Student: What surface does this minibinder cover on its target, a bacterial STAS domain-containing protein?

The target sequence: MEIKTSDYRVWYDPENSTVFCSGYLRLDGAEEYQPIMDLLINAINDQPAITVNLRELEFLNSSGISMLSMFVIKVRQNGKIQLIFEGSSKILWQTKSLKNLQRLMPSIKLDFA

The 81-residue starting binder: NEFEKEFKKLLEMKEKVEKMKENEGEVTKEEVSEALKELKKIFAKGVELLGDLSEEAWEALDSFVDTAVKALDILDELAKQ

Tutor: It covers a mostly helical face, where the target's hydrophobic Ile65, Met70, Ile73 and Leu104 lie among serines and the positively charged Arg76 and Arg103. The binder meets it with helices 2 and 3. Every structure and outcome we discuss comes from computation, and none from measurement.

Student: How does the mutation V47W fare?

Tutor: Binder Val47, in helix 2, rests against target Ile65 and Ser66. The mutant is disfavored by the calculation relative to the start, which remains the incumbent, our best design so far. Tryptophan also reaches target Ser69, Asn100 and Leu101, but may be too bulky to sit comfortably.

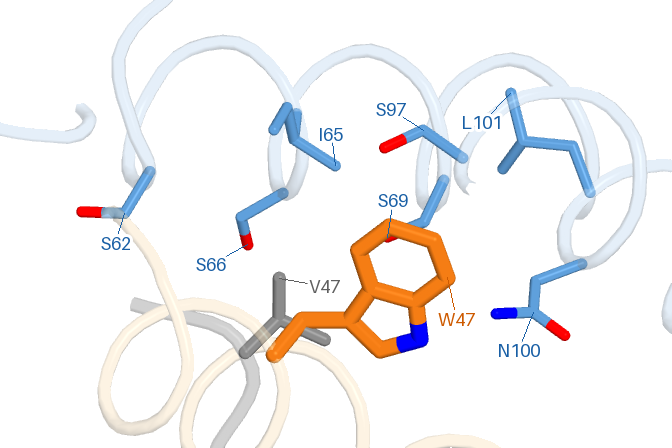
V47W near target Ile65, Ser66, Ser69 and Asn100, with the old side chain gray, the new one orange and target residues blue. Throughout, dashed lines are the polar contacts of just the one model drawn; only those that persist from model to model count as bonds in the text.

Student: What about W58Y, in helix 3?

Tutor: Binder Trp58 lies against target Lys96 and Ser97. The calculation strongly favors this mutant, making it the incumbent. Tyrosine keeps the Lys96 contact. Elsewhere, binder Gly51 and Asp62 gain hydrogen bonds to target Ser62 and Asn100 respectively, and binder Leu53 meets target Ile65. The smaller ring may let neighboring parts settle closer.

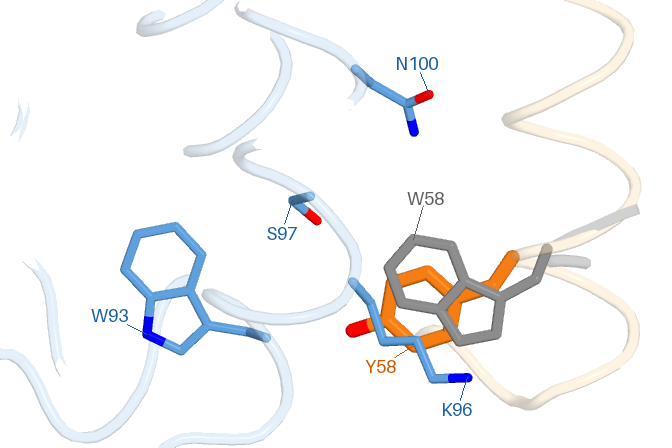
W58Y with target Trp93, Lys96, Ser97 and Asn100.

Student: And K40M, in helix 2?

Tutor: Binder Lys40 touches target Ile73. The mutant is disfavored. Methionine adds target Met70 and Lys74, but binder Phe43 leaves Met70, and the hydrogen bonds from binder Gly51 and Asp62 disappear. Those losses plausibly outweigh the local gain.

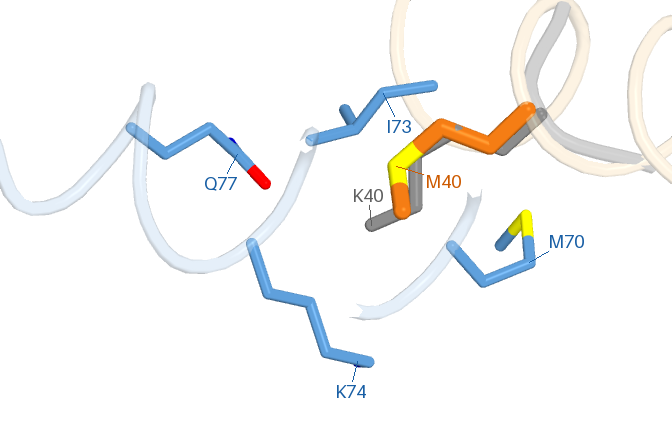
K40M with target Met70, Ile73, Lys74 and Gln77.

Student: What happens with V47S?

Tutor: This replaces the binder valine that meets target Ile65 and Ser66, and it is strongly disfavored by the calculation. Serine hydrogen-bonds to Ser66 but gives up Ile65. Taken with the tryptophan result, this suggests the site suits a compact hydrophobic side chain.

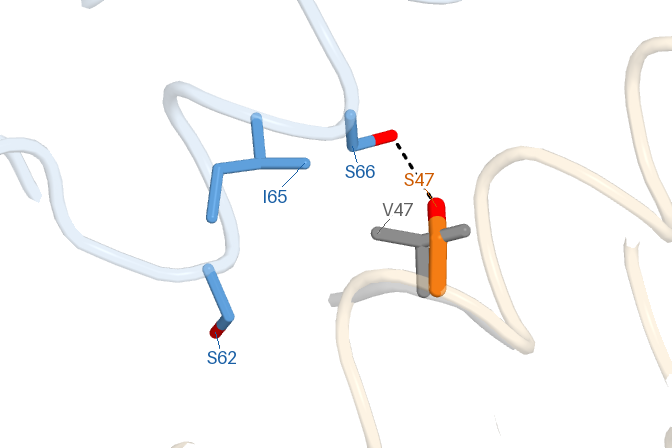
V47S beside target Ser62, Ile65 and Ser66.

Student: Suppose helix 3 takes L61F and V65I together.

Tutor: Binder Leu61 only grazes target Ser97 and Asn100, while binder Val65 sits against target Asn100, Arg103 and Leu104. The calculation disfavors the pair. Phenylalanine engages Asn100 and isoleucine keeps valine's partners, but binder Gly51 and Asp62 lose their hydrogen bonds. Added bulk may hold the surfaces apart, though this mutant cannot tell us which mutation is responsible.

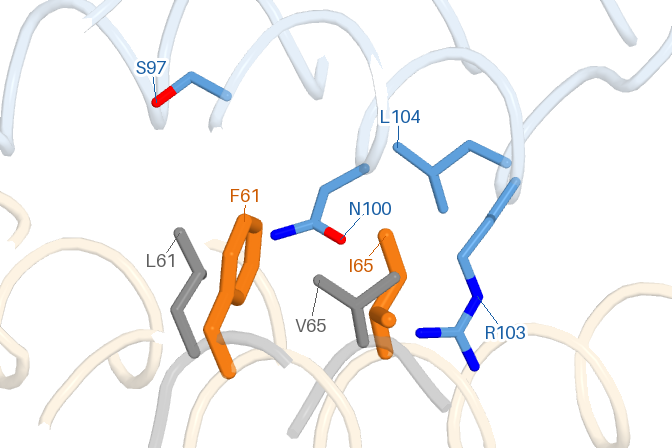
L61F and V65I with target Ser97, Asn100, Arg103 and Leu104.

Student: How about E6Q with K40M?

Tutor: Binder Glu6, in helix 1, has no lasting target contact, and Lys40 touches target Ile73. This combination is disfavored. Gln6 also stays off the target. Methionine again spans target Met70, Ile73 and Lys74, while binder Phe43, Gly51 and Leu53 each lose a contact. The resemblance to K40M alone points to methionine as the likely cause.

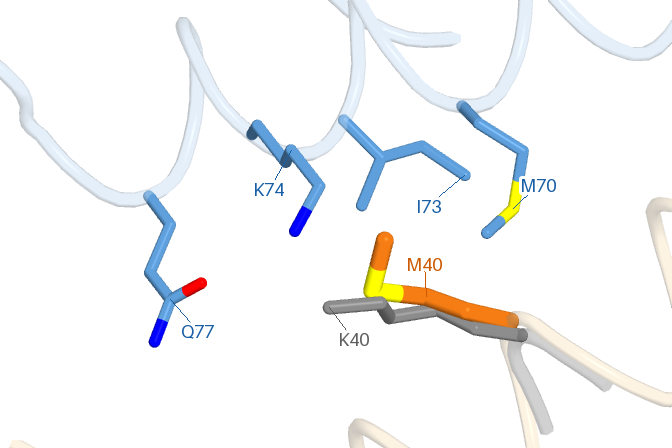
K40M beside target Met70, Ile73 and Lys74.

Student: What does V65I do by itself?

Tutor: Binder Val65 contacts target Asn100, Arg103 and Leu104, and the calculation disfavors the swap. Isoleucine loses Leu104, binder Asp62 loses its bond to Asn100, and binder Val69 parts from Arg103. Even one extra carbon seems to disturb the fit.

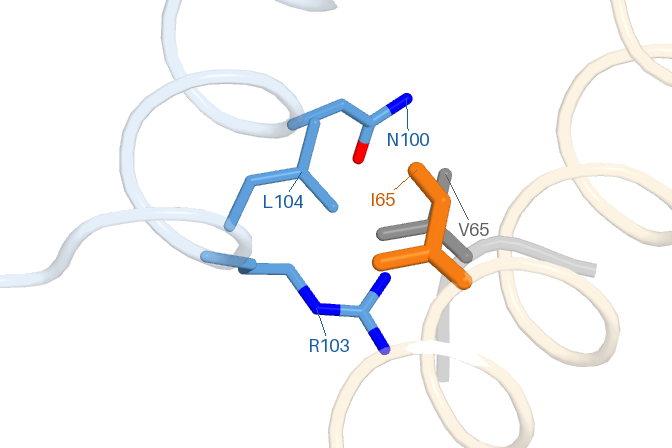
V65I with target Asn100, Arg103 and Leu104.

Student: And A44K, in helix 2?

Tutor: Binder Ala44 touches target Met70, and its backbone hydrogen-bonds to target Ser66. The mutant is favored by the calculation, so A44K joins W58Y in the incumbent. Lysine keeps both interactions, while binder Phe43 shifts from Met70 to target Ile73. Lysine's long hydrocarbon stem might cover Met70 better, but the contacts offer no clear explanation.

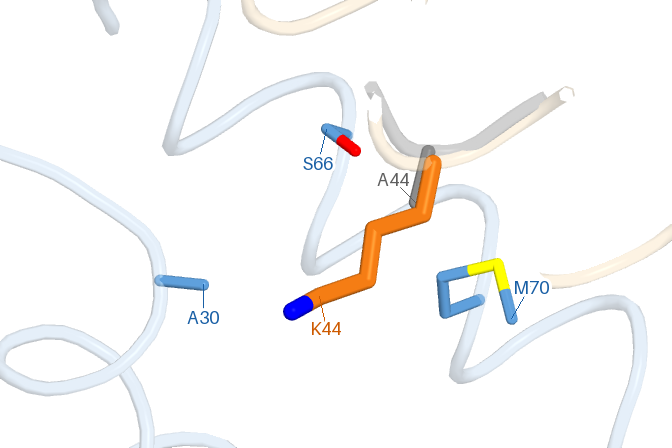
A44K with target Ala30, Ser66 and Met70.

Student: What comes of pairing K40M with A57F?

Tutor: Binder Lys40 now touches target Met70 and Ile73, while Ala57, in helix 3, has no stable partner on the target. The calculation favors the pair, and both enter the incumbent. Methionine keeps lysine's partners, and phenylalanine reaches target Ser62 and Ile65. Binder Val47 gains Ser62 and binder Glu48 gains target Gly29, while binder Phe43 trades target Ser69, Ile73 and Leu104 for Ser66. The new aromatic packing is a plausible cause, but A57F is not tested alone, and methionine may behave differently beside binder Lys44.

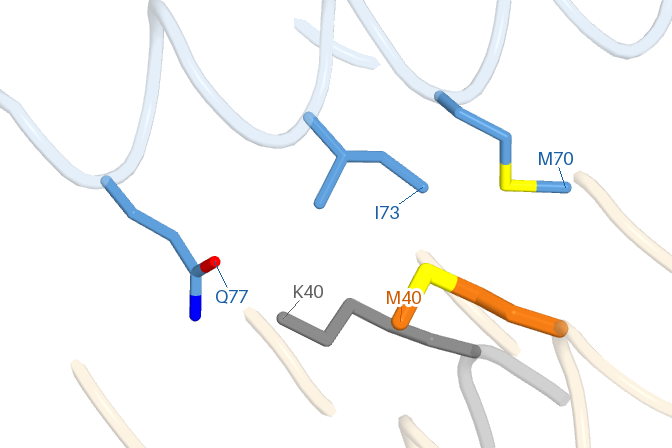
K40M with target Met70, Ile73 and Gln77.

Student: How does D62A compare?

Tutor: Binder Asp62, in helix 3, forms a salt bridge with target Arg103. The calculation rates the mutant about level, so the incumbent stays. Alanine only brushes target Asn100 and Arg103. The bridge apparently adds little, perhaps because pairing the charges costs them favorable contact with water.

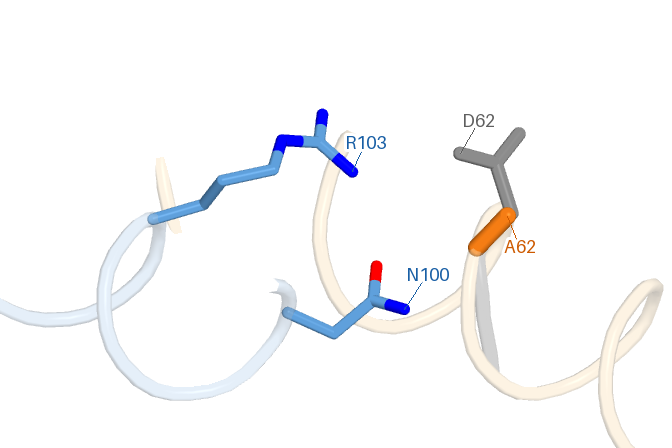
D62A beside target Asn100 and Arg103.

Student: And D62Q together with D76K?

Tutor: These helix 3 aspartates form salt bridges with target Arg103 and Arg76 respectively. The mutant is strongly disfavored. Both bridges go: glutamine lies against Arg103, and lysine hydrogen-bonds to the backbone of Arg76. Binder Val47 also loses target Ser62. Since binder position 62 tolerates alanine, the charge reversal beside Arg76 is the likelier cause.

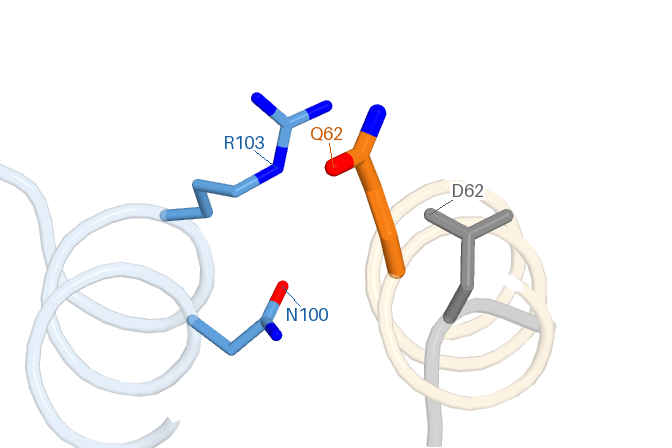
D62Q with target Asn100 and Arg103.

Student: What about D52S?

Tutor: Binder Asp52, in the loop between helices 2 and 3, makes only glancing contact with target Ser62. The calculation strongly disfavors this mutant. Serine has no persistent target contact, and helix 2 rearranges its contacts: binder Val47 loses Ser62, while binder Leu36 and Met40 gain target Gln77 and Lys74. Aspartate may help shape the loop, as its direct contacts do not explain so large an effect.

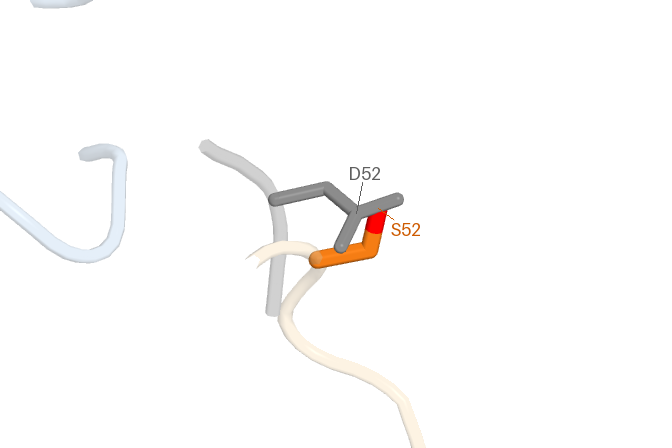
D52S on the binder, with no target residue near enough to be drawn.

Student: Where does E48D come out?

Tutor: Binder Glu48, in helix 2, leans on target Gly29. The mutant is neither favored nor disfavored, and is not kept. Aspartate retains Gly29 and hydrogen-bonds to target Ser63 and the backbone of target Ala30, but the bond between the backbones of binder Gly51 and target Ser62 is lost. The gains and the loss may cancel.

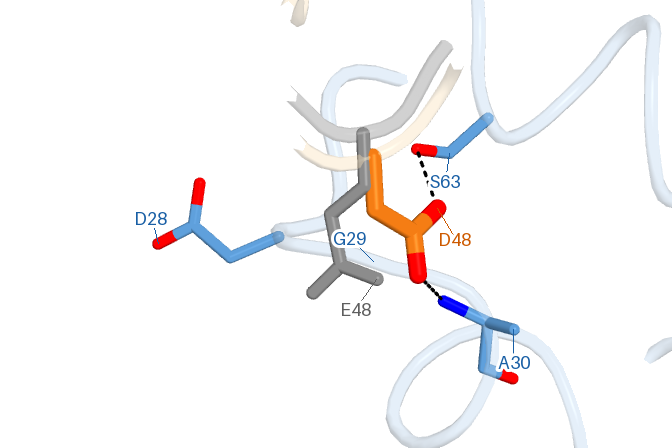
E48D with target Asp28, Gly29, Ala30 and Ser63.

Student: And D62S?

Tutor: Binder Asp62 still pairs with target Arg103. The calculation finds little difference, leaving the incumbent in place. Like alanine, serine just skims target Asn100 and Arg103, supporting the idea that this bridge is dispensable.

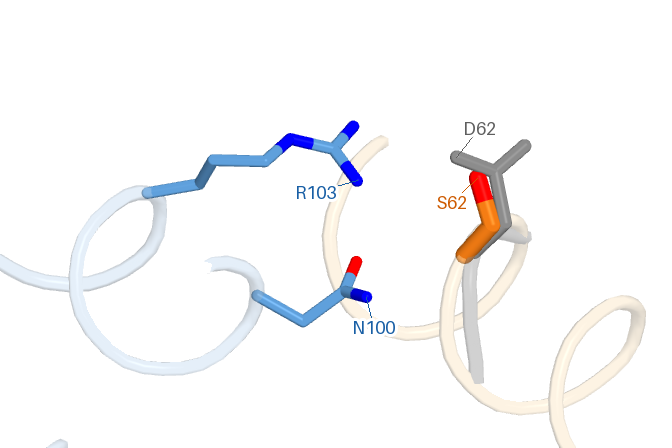
D62S near target Asn100 and Arg103.

Student: What if E48V and V65D are combined?

Tutor: Binder Glu48 touches target Gly29, and binder Val65 sits against target Arg103 and Leu104. This pair is strongly disfavored by the calculation. The new Val48 scarcely reaches target Gly29 and Ser63. The new Asp65 forms a salt bridge with Arg103 but also lies against Leu104. Burying a charge beside leucine probably costs more than the bridge returns, although E48V may contribute.

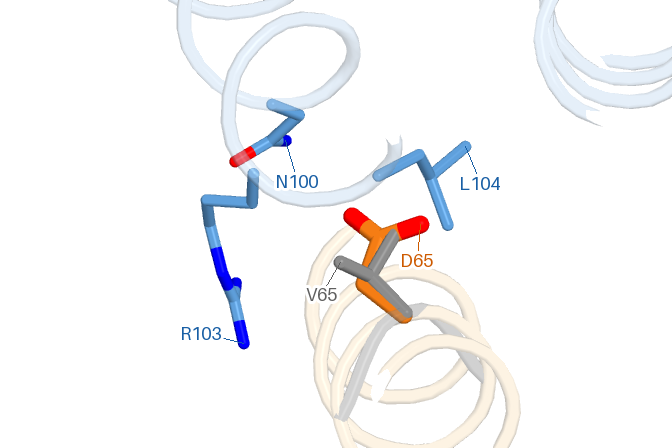
V65D with target Asn100, Arg103 and Leu104.

Student: How does D76S fare?

Tutor: Binder Asp76 makes a salt bridge with target Arg76. The calculation strongly disfavors the mutant. Serine keeps only a hydrogen bond to that arginine, and binder Val47 again loses target Ser62. Together with the mutant carrying D76K, this suggests that a negative charge here helps position the whole binder.

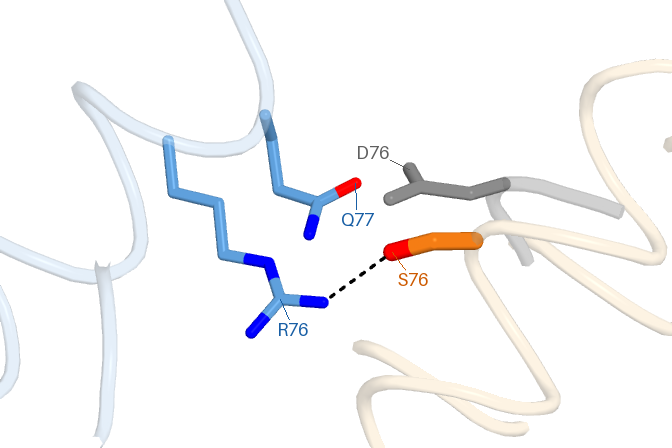
D76S beside target Arg76 and Gln77.

Student: Which design is best overall?

Tutor: The incumbent carrying K40M, A44K, A57F and W58Y. It is strongly favored over the start, and its interface is predicted with confidence.

Its sequence: NEFEKEFKKLLEMKEKVEKMKENEGEVTKEEVSEALKELMKIFKKGVELLGDLSEEFYEALDSFVDTAVKALDILDELAKQ

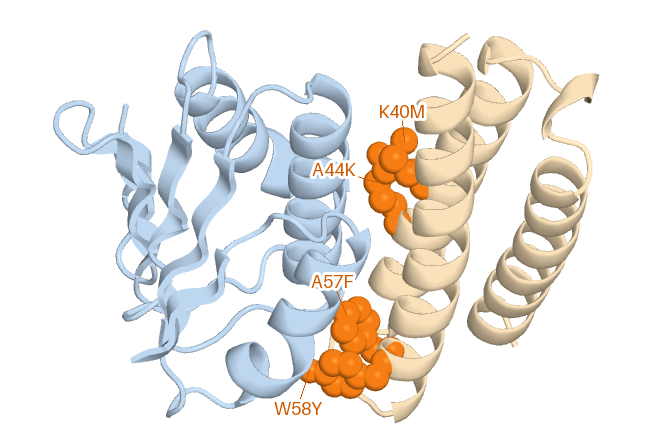
The whole final complex, with the target pale blue, the binder pale orange and side chains that differ from the start as orange spheres.

Student: So what does this target want from a binder?

Tutor: The predictions favor closely fitted hydrophobic packing. That means compact valines at binder position 47, by target Ser62, and position 65, by target Leu104, with tyrosine rather than tryptophan at binder position 58. They favor binder Lys44 against target Met70 and, as a pair, binder Met40 over target Met70 and Ile73 with binder Phe57 over target Ile65.

They also favor keeping binder Asp76 opposite target Arg76, and Asp52 in the binder's loop. Binder position 62 tolerates alanine or serine, and 48 accepts either acidic residue. The changes to avoid in the binder, by these predictions, are extra bulk or polarity at 47 and 65, losing the aspartate at 52 or 76, and introducing K40M without its companion mutations.